# Antibody variants against biphenyl 2,3-dioxygenase

The target is bacterial biphenyl 2,3-dioxygenase: MTEATDFVTVAPAADLPPGERLVFEYGRHWVVVFNVDGEYYAIEDCCTHEEYPLSEGTLRGYSIECAKHGANFDIRTGEVLAPPAIIPVKTYPVRIQDGQIQVAVPG

The starting antibody Fv, with VH and VL each numbered sequentially: VH: QVQLVQSGAEVKKPGASVKVSCKASGYIFSVRNIHWVRQAPGQGLEWMGYIQTRDGNAKYNEKFRGKATMTSDTSASTAYMELSSLRSDDTAVYYCARVGRLKHDFLYWGQGTTVTVSS VL: DIVMTQSPSTLSASVGDRVTITCKASQDISDYLAWYQQKPGKAPKLLISDADTLESGVPSRFSGSGSGTEFTLTISSLQPDDFATYFCQQYKEEVTTFGQGTKLEIK

This is the structural model for those sequences.
């Protein structure tokens, strides 16, 4: 019997090499998954200052900079690292299972 | 490169059912919901709901709850919408559609499937 | 549900004319509004997102403006290819709704 889980399969891990990112839709939410040297992190793909995709920004270490007004967020925790944003972004647990990227989303 | 290709036109009698398909290509099927929109002859567009291709859960516009059933088959990269207990006022063109990036408007549309219900 | 009302229902114009189509929302939708063009027998084509953002490949003679409850689509110099039906869509809420359409006809 398949166990009940809040993890959903997004894509094969081979489709997200190190240094790359992948965006997927969940309900009305957009989630970006980052591969940082074999470590996977997932956040809401929407800057909390203005609705702009964080996936289009520059990643420096673990800090993603929104391309529109330069707000920075930590992709591991969602915490704001630089203004003008003041509200953290939501994060989502990620795992690799059977060669697949899985992200835990609320049901 | 993203394409949504729908099944062909259908002619049905009242009381029958119909299942429209929407085959997706050019992206990873499980990363986007597939929406359904109807357009009755000479009329505007009505959103019917979506199927979450990731987990098979559907969200319906209450107007179409009980009329429409939305499903998907990830292995075939195909979404389906079944209409039950067809009536003449179900005659319409039915579109599948997908959003683009970080927007809830519809960038990609199928070509539409005309369903005609007549006696 | 948020009701979207377009005006006029039908508009007759000549090549070269400047035309304006209006869309009114029953409640504040911020800038969560799109414009579509639809030709007979074809699917709608997205022209404008977020009230004023032109989609890639859409001619610059198309523009959108507005926020809150009133929005306009403007075609600065009508071309033969522009005779079609135009729809607005609000996506502020998950139950997304469309205007009834404006048919733009050759005079």

All structures and binding changes here are computed predictions, not experimental observations.

## VH Asn33 to Gly

Mutating VH Asn33 to Gly in CDR-H1 is predicted to be harmful. Asn33 lies against target Glu25, makes a backbone hydrogen bond to it, and also bonds to the backbone of target Gly27. With glycine, the antibody cannot be placed reliably, perhaps because the missing side chain helped position the loop. The starting design remains the current lead.

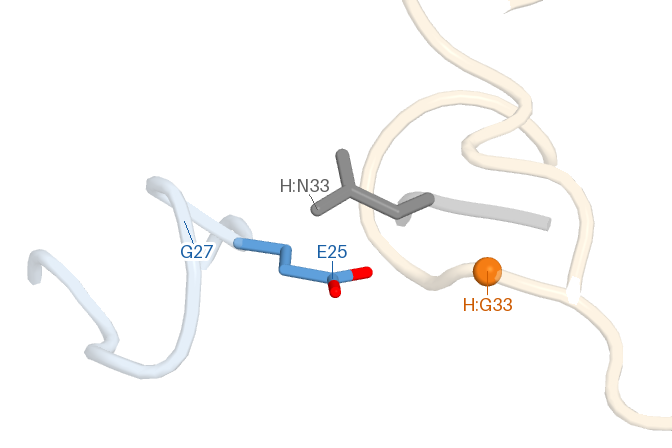
VH Asn33 to Gly, with the old side chain in gray, the new residue in orange, and target Glu25 and Gly27 in blue. Dashes in these pictures mark polar contacts in a single prediction; the text counts only contacts that most of the models share.

## VL Glu94 to Trp

In CDR-L3, VL Glu94 to Trp is predicted to be harmful and is dropped. Glu94 rests against target Arg28, a reasonable neighbor for an acid. A bulky, neutral ring may suit that spot less well, but the variant's pose is too uncertain to confirm this.

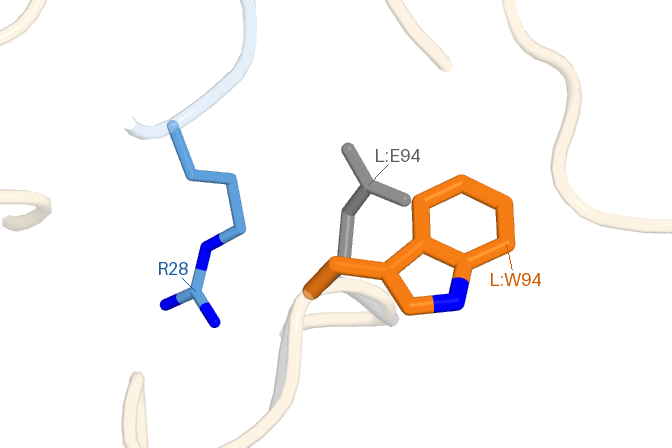
VL Glu94 to Trp, laid onto the earlier design's pose beside target Arg28.

## VH Asn33 to His

The prediction for VH Asn33 to His is harmful, so asparagine stays. No dependable pose emerges. Histidine can form hydrogen bonds, but its larger ring probably cannot reproduce the amide's fit at target Glu25 and Gly27.

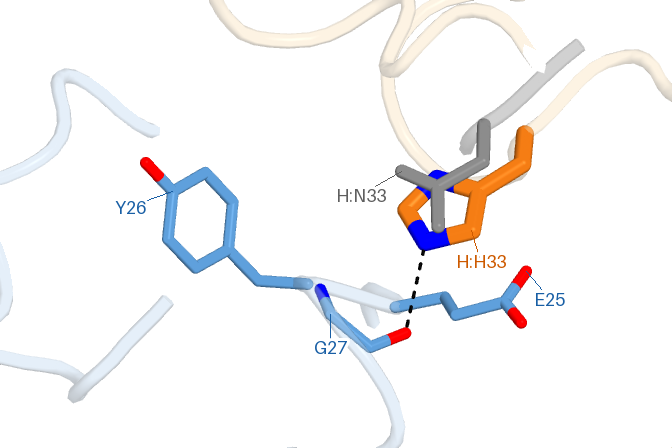
VH Asn33 to His near target Glu25, Tyr26 and Gly27.

## VH Arg54 to Ile

Changing VH Arg54 to Ile in CDR-H2 is predicted to be very helpful. Arginine touches target Val8 and Tyr26, while isoleucine also reaches Thr9, Val10 and Phe24. These strand residues form a largely nonpolar patch, which likely prefers a compact hydrocarbon to a long, charged side chain.

Nearby, VH Gln52 now contacts target Tyr26 and VH Asp55 hydrogen-bonds to it, although VH Asn33 loses its bond to target Gly27. This design becomes the current lead.

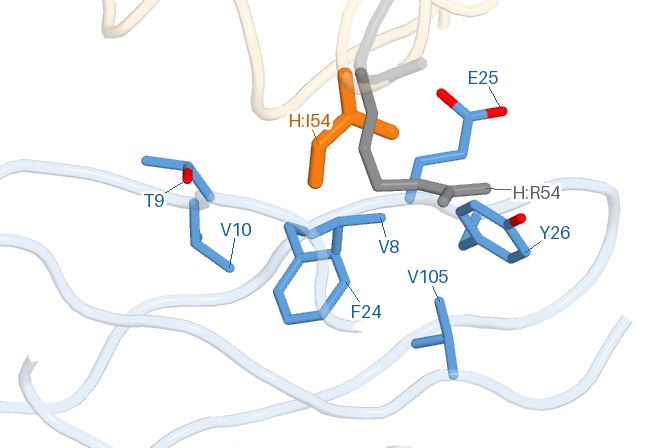
VH Arg54 to Ile among target Val8, Thr9, Val10, Phe24 and Tyr26.

## VH Asp55 to Asn

VH Asp55 to Asn is predicted to be very harmful and is not kept. The aspartate's hydrogen bond to target Tyr26 disappears, and asparagine finds no lasting partner. VH Gln52 also loses target Tyr26, and VH Ile54 loses target Thr9. Since the two side chains are similar in size, the charged carboxylate may matter as the better hydrogen-bond acceptor.

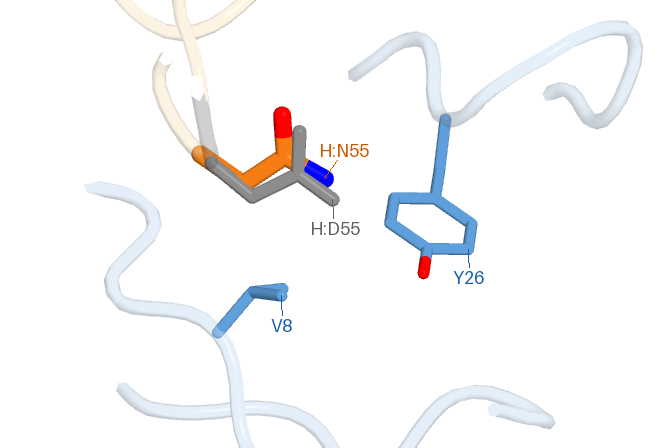
VH Asp55 to Asn beside target Val8 and Tyr26.

## VH Ile54 to Val

Shortening VH Ile54 to Val is predicted to be harmless. Valine keeps target Val8, Val10 and Tyr26 but gives up Thr9 and Phe24, and a backbone hydrogen bond from VH Leu102 to target Trp30 is lost. A smaller branched hydrocarbon apparently covers enough of the patch. The current lead keeps isoleucine.

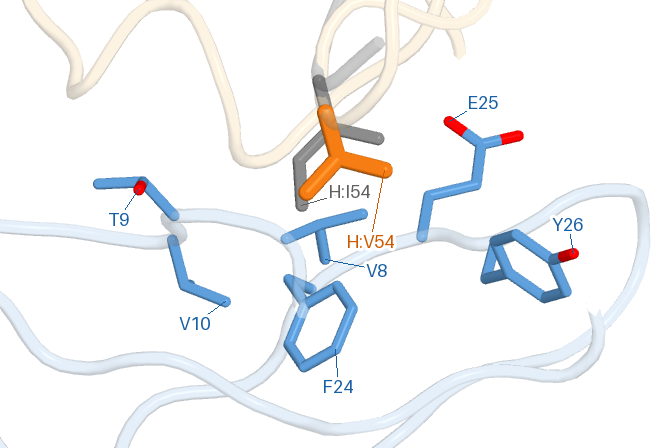
VH Ile54 to Val among target Val8, Val10, Phe24 and Tyr26.

## VL Glu93 to Asp

The computed effect of VL Glu93 to Asp, in CDR-L3, is neutral. A backbone hydrogen bond to target Arg28 fades to a glancing contact, and VH Ile28 leaves target Ala11. A new salt bridge between VH Lys103 and target Glu51 may compensate. The mutation is not carried forward.

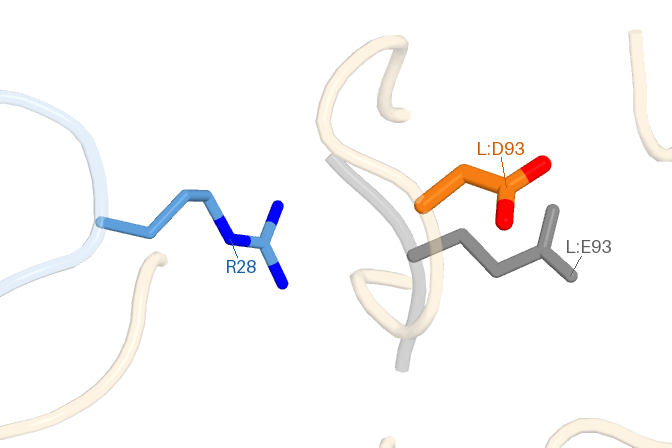
VL Glu93 to Asp next to target Arg28.

## VL Tyr91 to Phe

VL Tyr91 to Phe, which removes a hydroxyl, is predicted to be harmless. Tyr91 makes a backbone hydrogen bond to target Arg28, whereas phenylalanine only grazes it. Possibly offsetting this, VH Leu102 gains contact with target Cys46 and VH Lys103 forms a salt bridge with target Glu51. Tyrosine is retained.

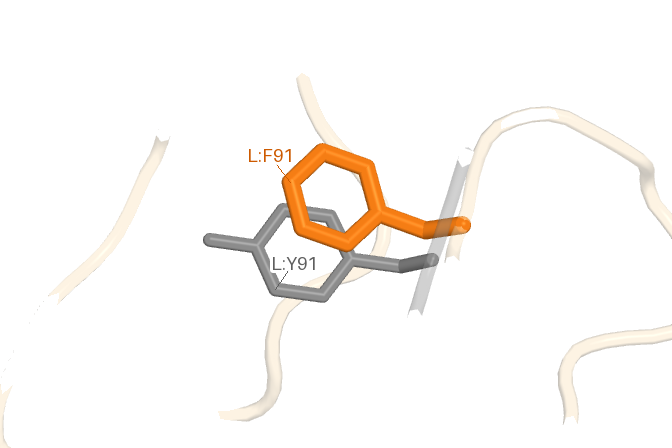
VL Tyr91 to Phe, with no target residue close enough to draw.

## VH Gln52 to Asn

In CDR-H2, VH Gln52 to Asn is predicted to be helpful. The shorter amide stays against target Tyr26 but loses the hydrogen bond to the Gly27 backbone. VH Lys103 gains a salt bridge with target Glu51, while VH Ile54 loses target Thr9 and Val10, and VL Glu94 loses target Arg28. These mixed changes do not clearly explain the gain. The design becomes the current lead.

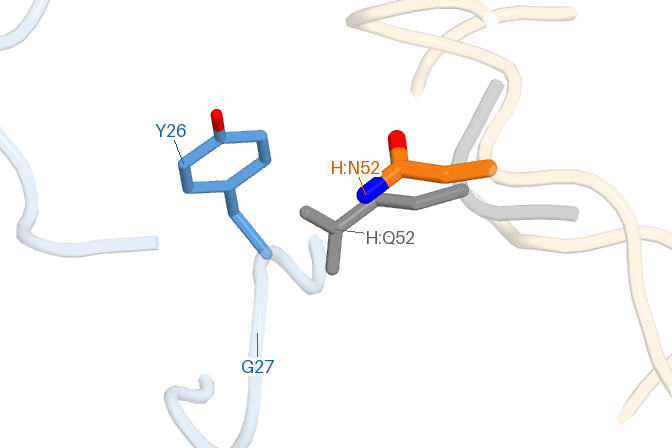
VH Gln52 to Asn beside target Tyr26 and Gly27.

## VH Val99 to Leu

Enlarging VH Val99 to Leu in CDR-H3 is predicted to be neutral. Both side chains lean on target Trp30, so the extra carbon seems to add little, and VH Lys103 sits less closely against target Glu51. Valine stays.

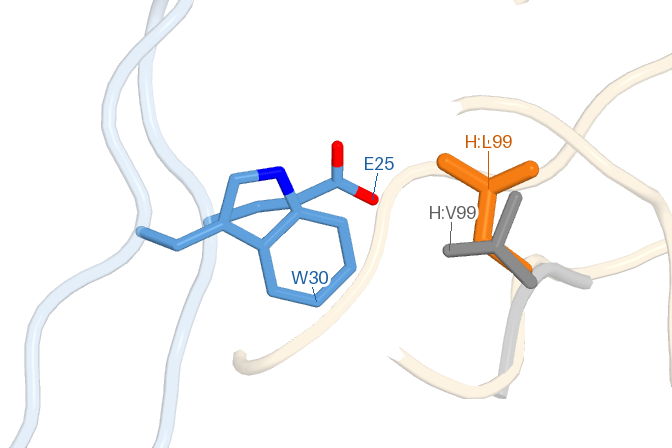
VH Val99 to Leu near target Glu25 and Trp30.

## VH Val31 to Arg

VH Val31 to Arg, in CDR-H1, is predicted to be helpful. Like valine, arginine touches target Leu22 and Phe24 and shares a main-chain hydrogen bond with Glu25.

The differences lie elsewhere. VH Asn33 and Asn52 now hydrogen-bond to the backbone of target Gly27, and VH Tyr50 settles against that glycine. Meanwhile, VH Ile28 leaves target Ala11 and Asp15, and VH Ser30 loses its bond to target Val10. The benefit may therefore come from a small shift toward the target's Gly27 loop. This design is now the current lead.

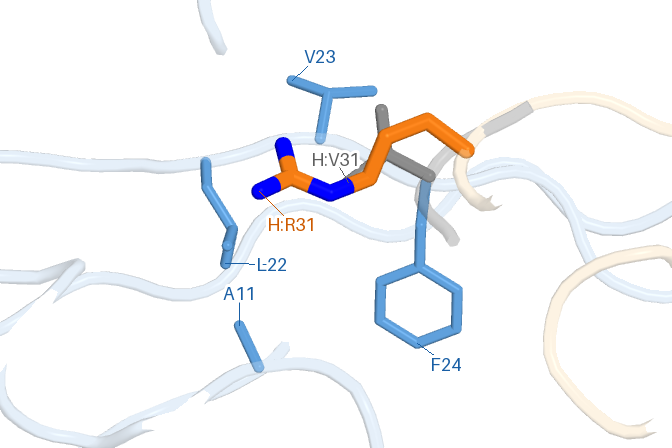
VH Val31 to Arg near target Ala11, Leu22, Val23 and Phe24.

## VH Asn33 to Asp

Mutating VH Asn33 to Asp is predicted to be very harmful, and the design is set aside. In the current lead, Asn33 hydrogen-bonds to both target Glu25 and the Gly27 backbone. Aspartate lacks the amide's hydrogen-bond donor and would bring a negative charge beside that glutamate. This explanation is tentative because the variant has no reliable pose.

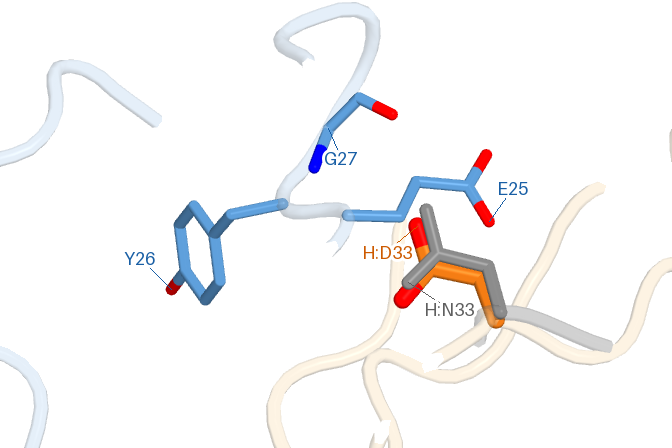
VH Asn33 to Asp, laid onto the earlier design's pose near target Glu25, Tyr26 and Gly27.

## VH Leu102 to Ile

In CDR-H3, VH Leu102 to Ile is predicted to be harmless. Isoleucine keeps leucine's contacts with target Trp30, Cys46, Tyr52 and Pro53 and adds Glu51, while VH Arg101 loses its snug fit against target Glu56. This mostly nonpolar site seems to accept either shape. Leucine is retained.

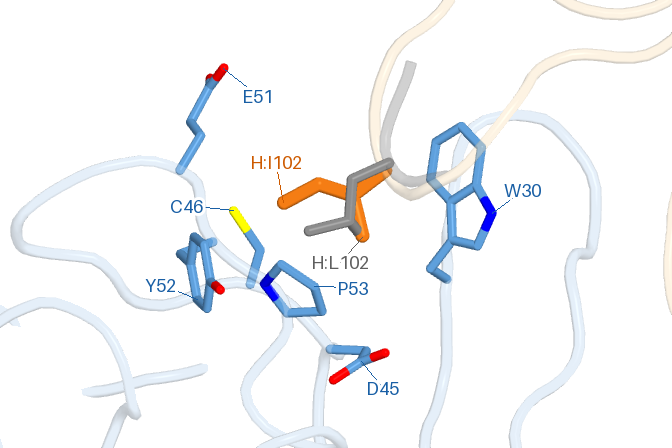
VH Leu102 to Ile among target Trp30, Cys46, Glu51, Tyr52 and Pro53.

## VH Ile54 to Trp

The computed effect of VH Ile54 to Trp is very harmful, so isoleucine stays. Tryptophan keeps target Val8 and Tyr26 and reaches Val105, but loses Val10 and Phe24. Together with the arginine and valine results, this suggests that the patch needs a side chain that is compact as well as nonpolar.

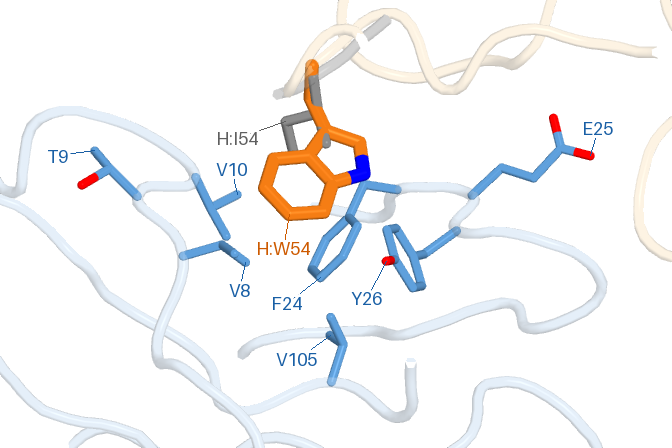
VH Ile54 to Trp among target Val8, Val10, Phe24, Tyr26 and Val105.

## VH Tyr50 to Phe

VH Tyr50 to Phe, in CDR-H2, is predicted to be harmless. Either ring lies against target Gly27, so the hydroxyl appears dispensable. VH Arg101 loses close contact with target Glu56. The current lead is unchanged.

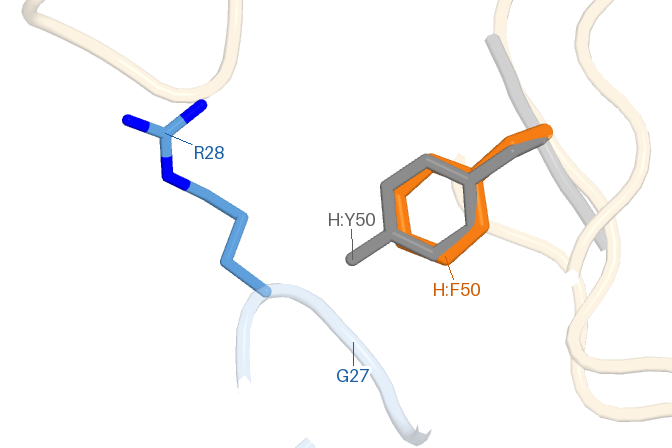
VH Tyr50 to Phe beside target Gly27 and Arg28.

## VH Val99 to Ile

For VH Val99 to Ile, the prediction is neutral. Isoleucine keeps target Trp30 and also reaches Glu25, while VH Arg101 fits less closely against target Glu56. The position seems to tolerate several branched hydrocarbons, and valine is kept.

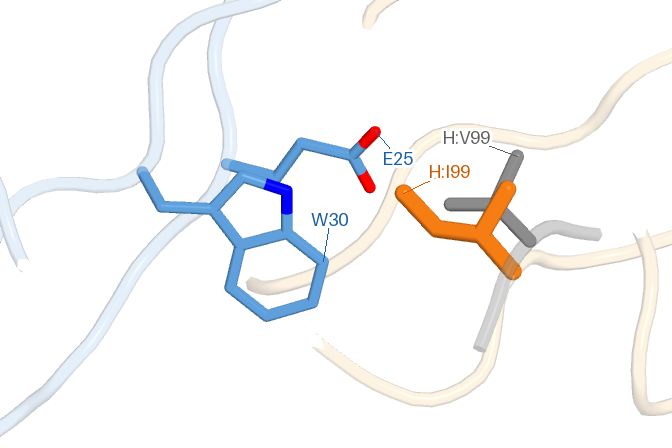
VH Val99 to Ile near target Glu25 and Trp30.

## The best design

The top-ranked design carries VH Val31 to Arg, VH Gln52 to Asn and VH Arg54 to Ile, and is predicted to bind far better than the start.

Its sequence is: VH: QVQLVQSGAEVKKPGASVKVSCKASGYIFSRRNIHWVRQAPGQGLEWMGYINTIDGNAKYNEKFRGKATMTSDTSASTAYMELSSLRSDDTAVYYCARVGRLKHDFLYWGQGTTVTVSS VL: DIVMTQSPSTLSASVGDRVTITCKASQDISDYLAWYQQKPGKAPKLLISDADTLESGVPSRFSGSGSGTEFTLTISSLQPDDFATYFCQQYKEEVTTFGQGTKLEIK

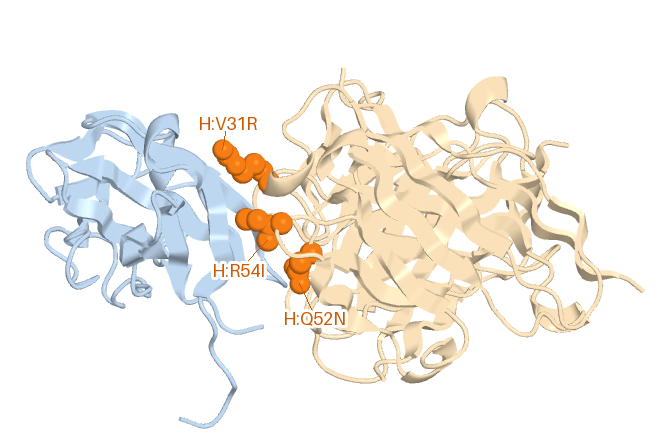
The whole final complex, with the target pale blue, the antibody pale orange, and side chains that differ from the start as orange spheres.

## What this target wants from a binder

The predictions favor precise polar contacts along target Glu25, Tyr26 and Gly27. That means asparagine at VH 33, aspartate at VH 55, and asparagine over glutamine at VH 52. Arginine is favored over valine at VH 31, possibly through its effect on neighboring contacts.

The nonpolar sites allow more choice. Isoleucine or valine suits VH 54, facing target Val8, Val10 and Tyr26. Around target Trp30, VH 99 accepts valine, leucine or isoleucine, and VH 102 accepts leucine or isoleucine. Tyrosine or phenylalanine serves at VH 50.

The predictions disfavor arginine or tryptophan at VH 54, glycine or histidine at VH 33, and tryptophan at VL 94 beside target Arg28. They also weigh heavily against swapping amide and acid at VH 33 or VH 55, even though the shape hardly changes.